# Side-chain preferences of a minibinder against a Xanthomonadales MGMT family protein

Target, an MGMT family protein from Xanthomonadales: MAATSSSDESTRRILAAVRAIPPGQVAGYGEVAHRAGLPGRARLAARVLAGNGDPELPWHRVLRADGRIAFPEGSAGYREQCQRLRAEGVRVEGGRVKRQRGPRDLDEAVWGPDSGA

Starting design, a 68-residue minibinder: SPAEEALVIRFMAAFFAYVIDLKNNPPGEEEAKEVKAFLKEFKKIARELKKKSDFGEDLSALLAAMDQ

Predicted structure:
């Protein structure tokens, strides 16, 4: 069973990684894939999120690698994601979540901008 | 319906990220076929959602982004 990456197992791992992002924190699609044991599979993570129907999935906490919201600025989706992030205390400026730079951290790109450390 | 609206927003969030990643990191020739098939599947889903929801402008923008 180890190292077997069926599409069902990959889906399960990716969704678990997304659900593990705490309120007020964000992660990139590639970071989600990496924590799911699927390094280099950012596009797979995006595909899995697109296909999931769970209304409680925190899709809004997943961003592009540069911290930008993928929706076009001014779209309804852009405003919705910004609103959800701001309600959790995330700073969103010009469609980008600014990551705070604390002490050097190997996984700094996985956690949100307000972690402070 | 509210359920359909939630699906449309989630679908669009992930798909825009997917398309932007493709533009920034073009696939190799062998991967291009897999990407093309996946985009065709997404396009089909987007058209079905456009028939069922009032998000027509957002869905049209999504479909237009696929042509870029």
């Amino acid at each position: 069973m180890a190292a077997t990456s069926s599409s069902d197992e990959s889906t399960r791992r990716i969704l678990a990684a997304v659900r593990a992002i705490p309120p007020g924190q964000v992660a990139g699609y590639g970071e989600v894939a990496h924590r799911a044991g699927l390094p280099g599979r950012a596009r797979l993570a995006a595909r899995v999120l697109a296909g999931n129907g769970d209304p409680e999935l925190p899709w809004h906490r997943v961003l592009r690698a540069d911290g930008r919201i993928a929706f076009p600025e001014g779209s309804a989706g852009y405003r919705e994601q910004c609103q959800r992030l701001r309600a959790e205390g995330v700073r969103v400026e010009g469609g980008r979540v600014k990551r705070q730079r604390g002490p050097r951290d190997l996984d700094e790109a996985v956690w949100g901008p307000d972690s402070g450390a | 319906s509210p359920a359909e609206e939630a699906l449309v927003i989630r679908f669009m969030a992930a798909f825009f990220a997917y398309v932007i990643d493709l533009k920034n990191n073009p696939p190799g020739e062998e991967e291009a076929k897999e990407v093309k098939a996946f985009l065709k599947e997404f396009k089909k889903i987007a058209r079905e959602l456009k028939k069922k929801s009032d998000f027509g402008e957002d869905l049209s923008a999504l479909l237009a982004a696929m042509d870029q």

The binder's first helix lay across a largely nonpolar site formed by target Ala46, Leu49, Ala50, Trp59 and Phe71. Around it stood the target's positively charged Arg43 and Arg47, a loop from Asn52 to Leu57, and a stretch from Ser75 to Glu80. All structures and changes in binding were computed, and none was measured experimentally. Each candidate added one mutation to the best design so far and was compared with it.

## The Arg43 edge and the central patch

Y18M lowered predicted affinity relative to the starting design. Binder Tyr18, in the first helix, had rested against target Arg43 and Ala46. The mutant could not be placed reliably, so its contacts were unknown, but a flexible methionine may have been a poor substitute for a flat ring beside arginine.

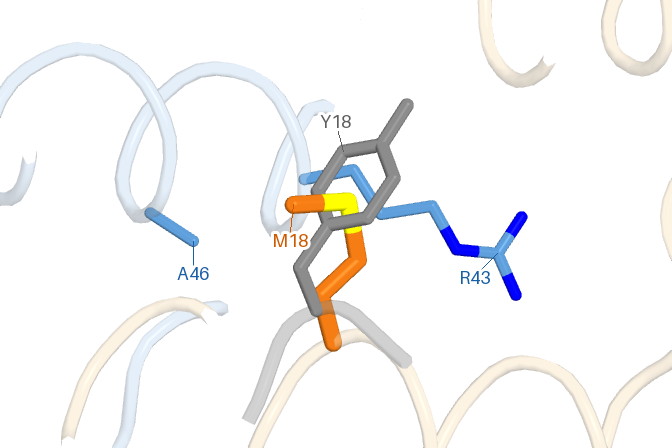
Y18M beside target Arg43 and Ala46, with the old side chain in gray, the new one in orange and target residues in blue. In every panel, a dashed line is a polar contact in that particular model; the text follows the consensus of the predictions, so the two can differ.

The N25D candidate was predicted to bind worse. Binder Asn25, in the loop after the first helix, had hydrogen-bonded through its backbone to target Arg43. A negative charge might seem suited to that neighbor, but no dependable model of the complex emerged, and the cause remained unclear.

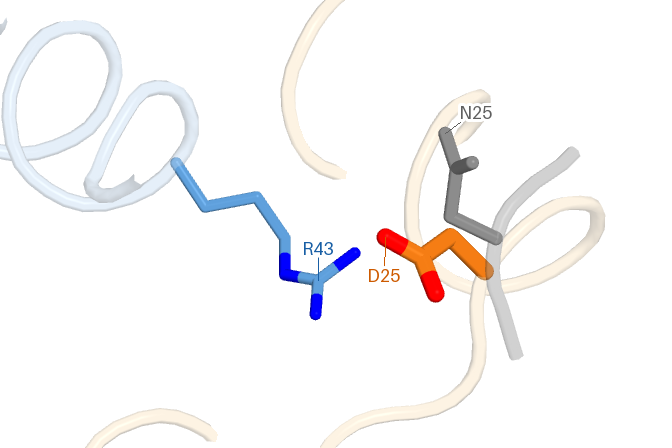
N25D shown with target Arg43.

A14K was computed to be unfavorable. The methyl group of binder Ala14 had nestled among target Ala46, Leu49 and Ala50. The mutant's binding geometry was uncertain, although a long, charged lysine probably fitted badly into this tight, nonpolar space.

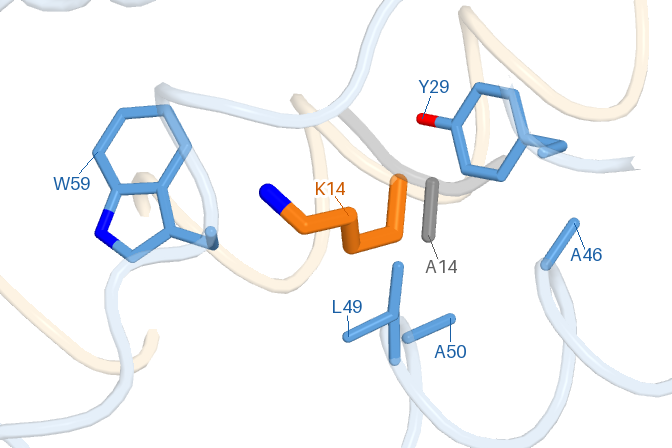
A14K among target Tyr29, Ala46, Leu49, Ala50 and Trp59.

With I20L, predicted affinity stayed about level, and the starting design remained the best so far. Binder Ile20, late in the first helix, had touched target Arg64 and Ala70, whereas leucine reached only Arg64. The Ala70 contact therefore appeared dispensable.

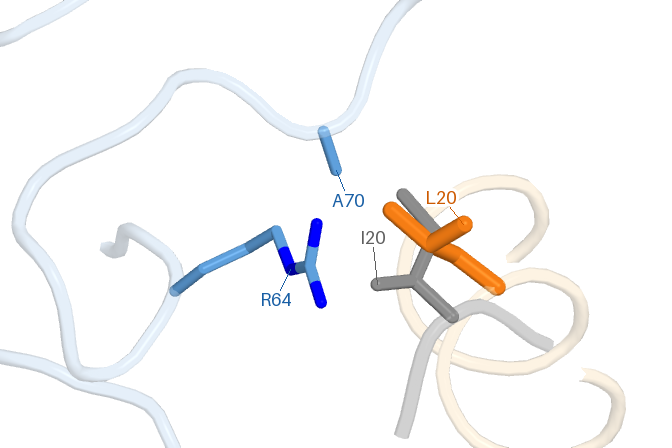
I20L next to target Arg64 and Ala70.

## Target Ala50 and the adjoining loop

F15M raised predicted affinity by a large margin and was carried forward. Binder Phe15 had made no lasting contact with the target, while methionine settled against target Ala50. Elsewhere, binder Leu7 gained contacts with target Asp54 and Pro55, and binder Asp58 formed a hydrogen bond to the backbone of target Gly77. These distant changes suggested that the slimmer, more flexible side chain let the whole binder seat more closely.

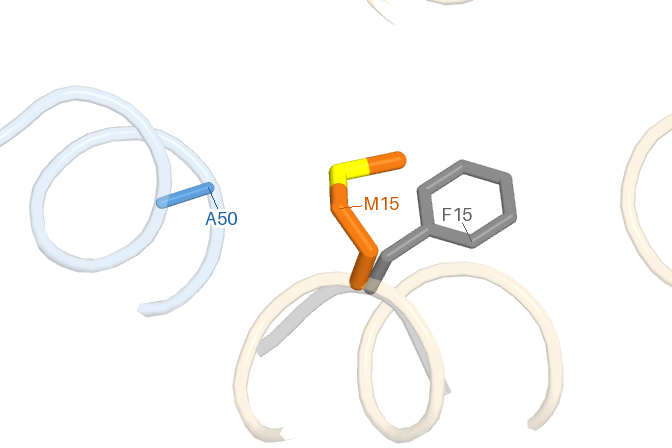
F15M shown with target Ala50.

Predicted affinity fell with F11R. Like binder Phe11, the arginine lay against target Ala50, and it added a hydrogen bond to the backbone of target Asn52. However, binder Leu7 lost its contacts with target Asp54 and Pro55, and binder Arg10 reached Pro55 but gave up a hydrogen bond to the backbone of target Leu49. The new bond apparently did not repay the loss of the ring and the disturbance nearby.

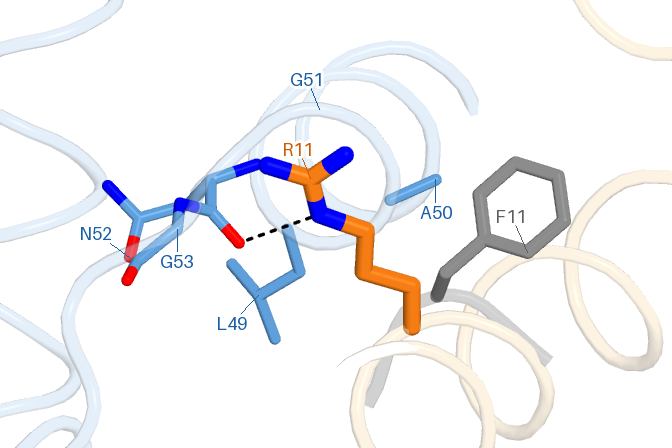
F11R alongside target Leu49, Ala50, Gly51, Asn52 and Gly53.

R10M was computed to be favorable and joined F15M in the best design so far. Binder Arg10 had hydrogen-bonded to the backbone of target Leu49, Ala50 and Asn52 while leaning on Asn52 and Trp59. Methionine lost those bonds, kept the packing and also reached target Leu57, and binder Ala6 came against target Pro55. Burying a charge strips away its water, so a neutral side chain may have been less costly beside leucine and tryptophan.

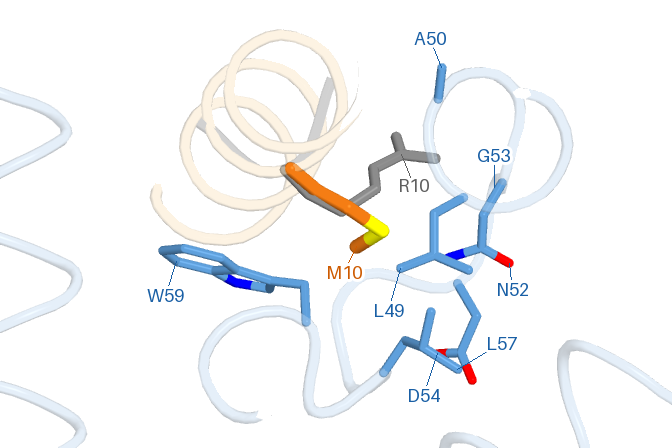
R10M with target residues including Leu49, Ala50, Asn52, Leu57 and Trp59.

At the same position, M10W lowered predicted affinity, and methionine was retained. Tryptophan still met target Leu57 and Trp59, exchanged Asn52 for Leu49 and Gly53, and hydrogen-bonded to the Leu49 backbone. These contacts alone did not explain the decline, though the rigid, bulky ring may have crowded the target loop.

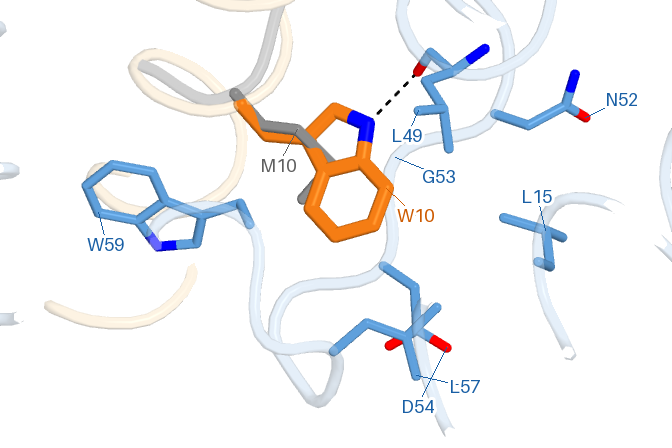
M10W with target residues including Leu49, Asn52, Gly53, Leu57 and Trp59.

## The surface from target Trp59 to Glu80

I20W was computed to be roughly neutral and was not kept. Tryptophan at binder position 20 preserved the contact with target Arg64 and reached Ala65 and Asp66 in place of Ala70. Together with the leucine result, this pointed to an open edge with room for hydrophobic side chains of different sizes.

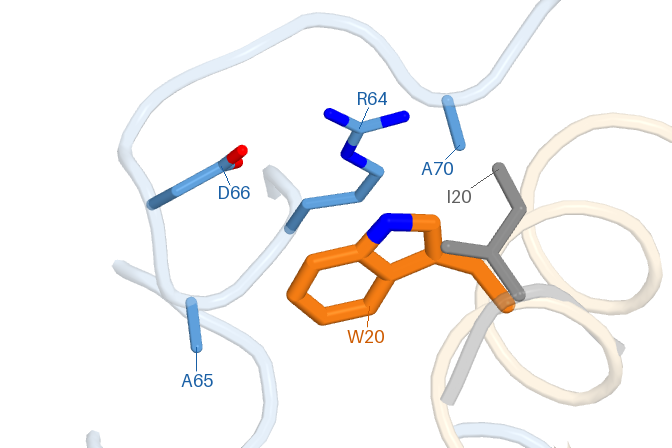
I20W near target Arg64, Ala65, Asp66 and Ala70.

The D58N candidate was predicted to bind about as well as the best design so far, which was retained. Binder Asp58, in the third helix, had touched target Ala76 and hydrogen-bonded to the Gly77 backbone. Asparagine bonded to target Ser75 and to the backbone of Ala76 and Gly77, so neither the negative charge nor the added bonds seemed decisive.

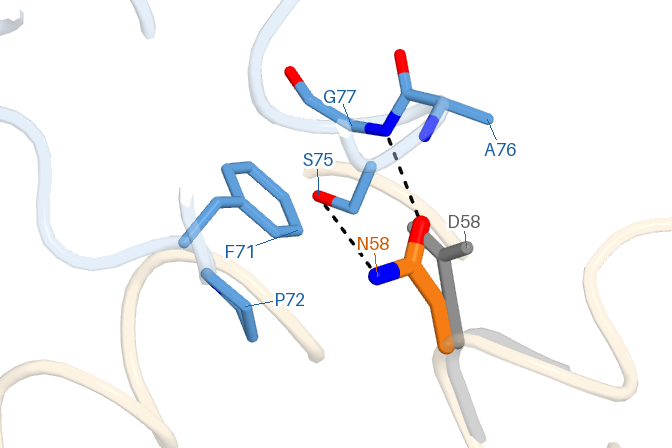
D58N with target Phe71, Pro72, Ser75, Ala76 and Gly77.

Predicted affinity rose with I9L, which was carried forward alongside F15M and R10M. Binder Ile9, in the first helix, had contacted target Trp59, Phe71 and Glu80, and leucine kept only Trp59 and Glu80. Binder Asp58 gained a hydrogen bond to target Ser75, while binder Leu7 parted from target Asp54. The contacts offered no clear reason for the gain. Leucine's greater preference for helices, or its different branching, may have helped.

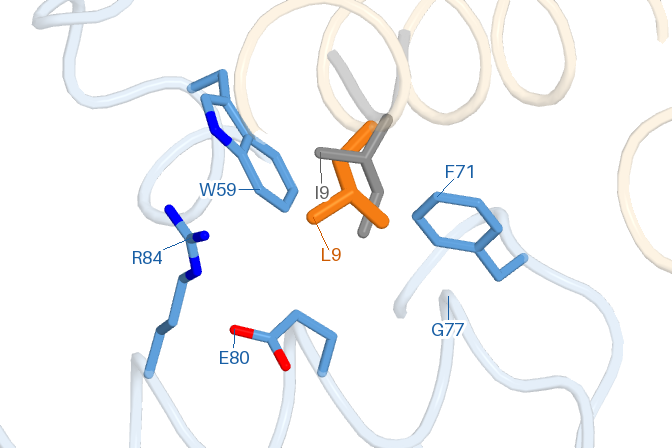
I9L among target Trp59, Phe71, Gly77, Glu80 and Arg84.

## The rim of the interface

P26I caused a steep fall in predicted affinity. Binder Pro26, in the loop between the first and second helices, had only grazed target Arg43, and the mutant gave no trustworthy bound arrangement. So light a contact could hardly account for the effect. Because proline restricts the backbone, it may have held the loop in a shape that positioned its neighbors against Arg43.

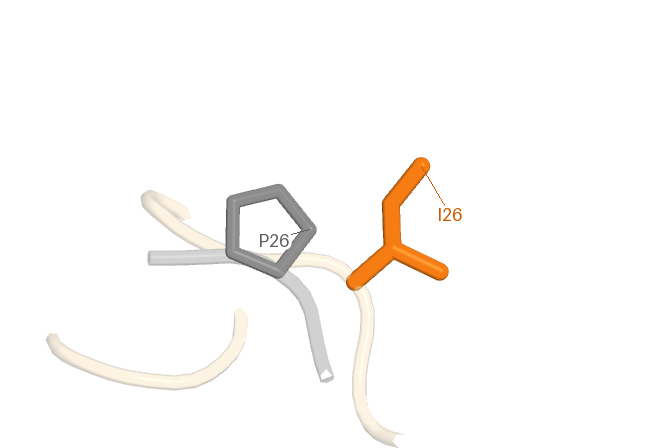
P26I in the binder, with no target residue near enough to be drawn.

I45R left predicted affinity essentially unchanged and was set aside. Binder Ile45, in the second helix, had no persistent contact with the target, whereas arginine reached the backbone of target Ala50 with a hydrogen bond. Such a bond at the periphery competes with water, which may be why it brought no clear benefit.

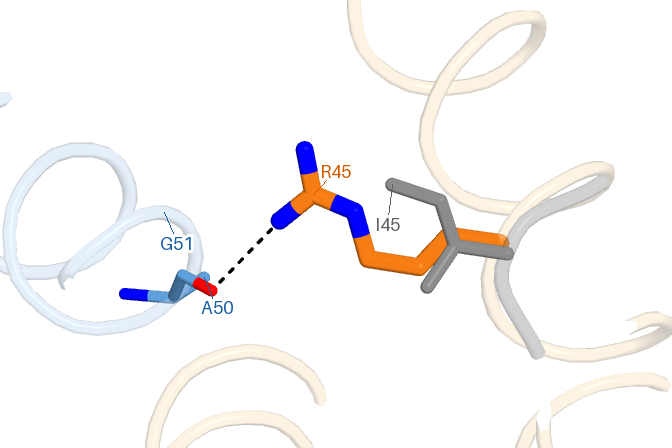
I45R near target Ala50 and Gly51.

F55Y made little difference to computed binding and was not adopted. At this binder loop position, both phenylalanine and tyrosine lay against target Ala76. The added hydroxyl found no hydrogen-bond partner on the target, consistent with the ring doing the same job in both.

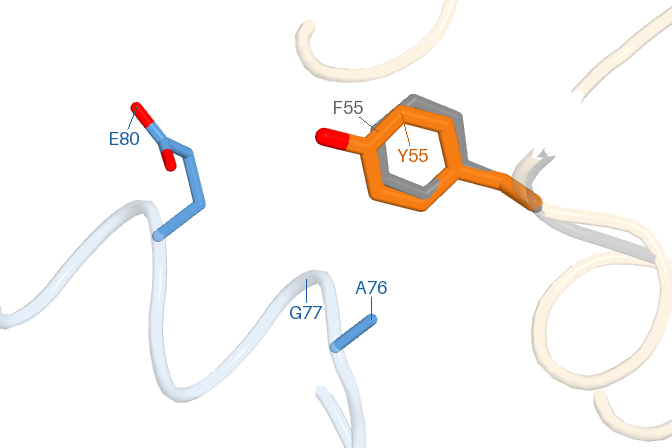
F55Y beside target Ala76, Gly77 and Glu80.

## Around target Phe71 and Trp59

Predicted affinity held steady with M12I, so binder Met12 stayed. Either side chain reached target Phe71 from the first helix. In the mutant, binder Leu7 regained target Asp54 and binder Leu9 met Phe71, while binder Ile20 lost target Ala70. The aromatic surface appeared to accept either nonpolar shape.

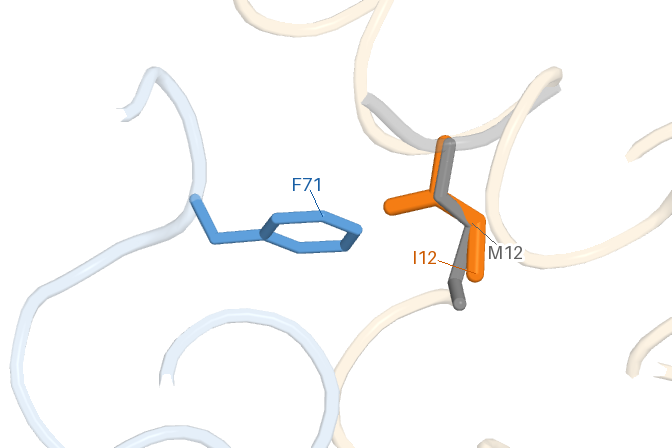
M12I shown with target Phe71.

The M10T candidate was predicted to bind much like the best design so far and did not replace it. Threonine kept target Trp59 and touched Leu49 instead of Asn52 and Leu57, while binder Leu7 regained target Asp54. Since threonine matched methionine, and both arginine and tryptophan fared worse than methionine, the position seemed to prefer an uncharged side chain of modest bulk.

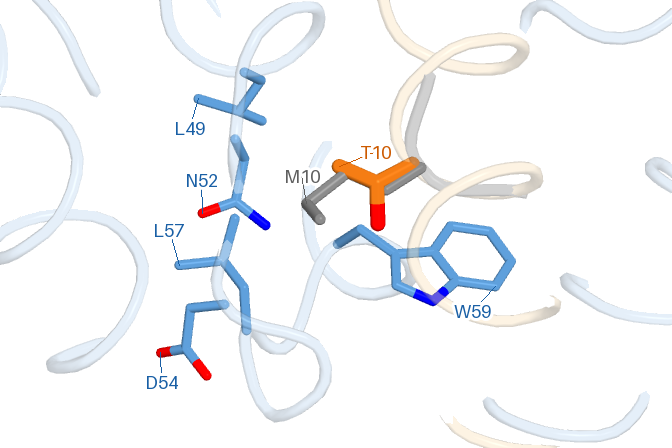
M10T among target Leu49, Asn52, Asp54, Leu57 and Trp59.

D58V was computed to be about neutral and was not carried forward. Binder Asp58 had hydrogen-bonded to target Ser75 and the backbone of Ala76 and Gly77, and had rested on Ala76. Valine lost the bonds but lay against target Phe71 and Ala76. With asparagine also tolerated, polar bonding and nonpolar packing appeared interchangeable here.

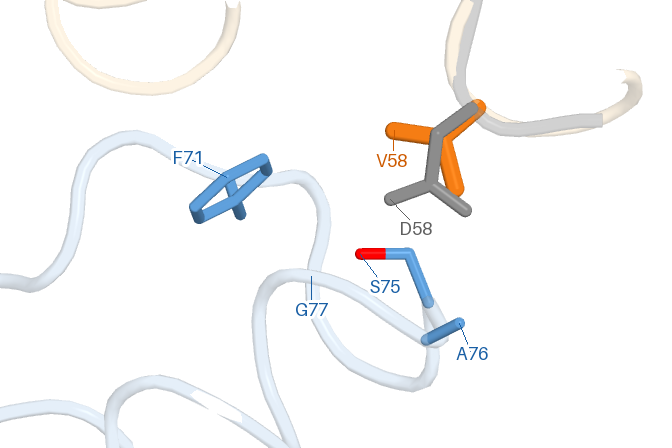
D58V with target Phe71, Ser75, Ala76 and Gly77.

## The interface as a whole

The best design overall combined I9L, R10M and F15M and was predicted to bind far better than the starting design, with a confidently modelled interface.

Final design: SPAEEALVLMFMAAMFAYVIDLKNNPPGEEEAKEVKAFLKEFKKIARELKKKSDFGEDLSALLAAMDQ

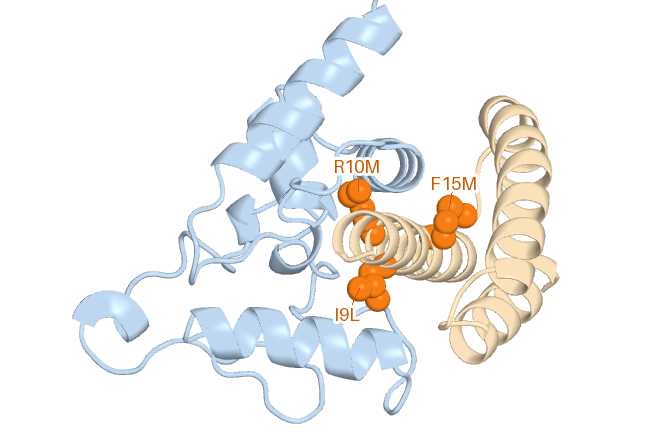
The final complex, with the target in pale blue, the binder in pale orange and the side chains changed by I9L, R10M and F15M as orange spheres.

The predictions favored a binder whose first helix presented a closely fitting nonpolar face. Methionine at binder position 15, against target Ala50, gave the largest gain. Around target Trp59, they favored leucine over isoleucine at binder position 9 and an uncharged, moderately sized residue, methionine or threonine, at position 10. They also favored keeping the binder's small Ala14 and aromatic Phe11 and Tyr18, along with Asn25 and especially Pro26 in the loop, although each was tested against only one alternative.

In the final model, binder Met12, Ala13 and Phe16 covered target Phe71. Binder Asp21 and Glu31 formed salt bridges with target Arg43, as binder Glu34 did with target Arg47, but these acidic residues were never varied. Binder positions 12, 20, 45, 55 and 58 tolerated the substitutions tried without clear gain.

The predictions disfavored long, positively charged side chains at binder positions 10, 11 and 14, tryptophan at 10, methionine at 18, aspartate at 25 and isoleucine at 26. Added hydrogen bonds did not by themselves raise predicted affinity, and the favorable mutations all placed a medium-sized nonpolar side chain on the first helix.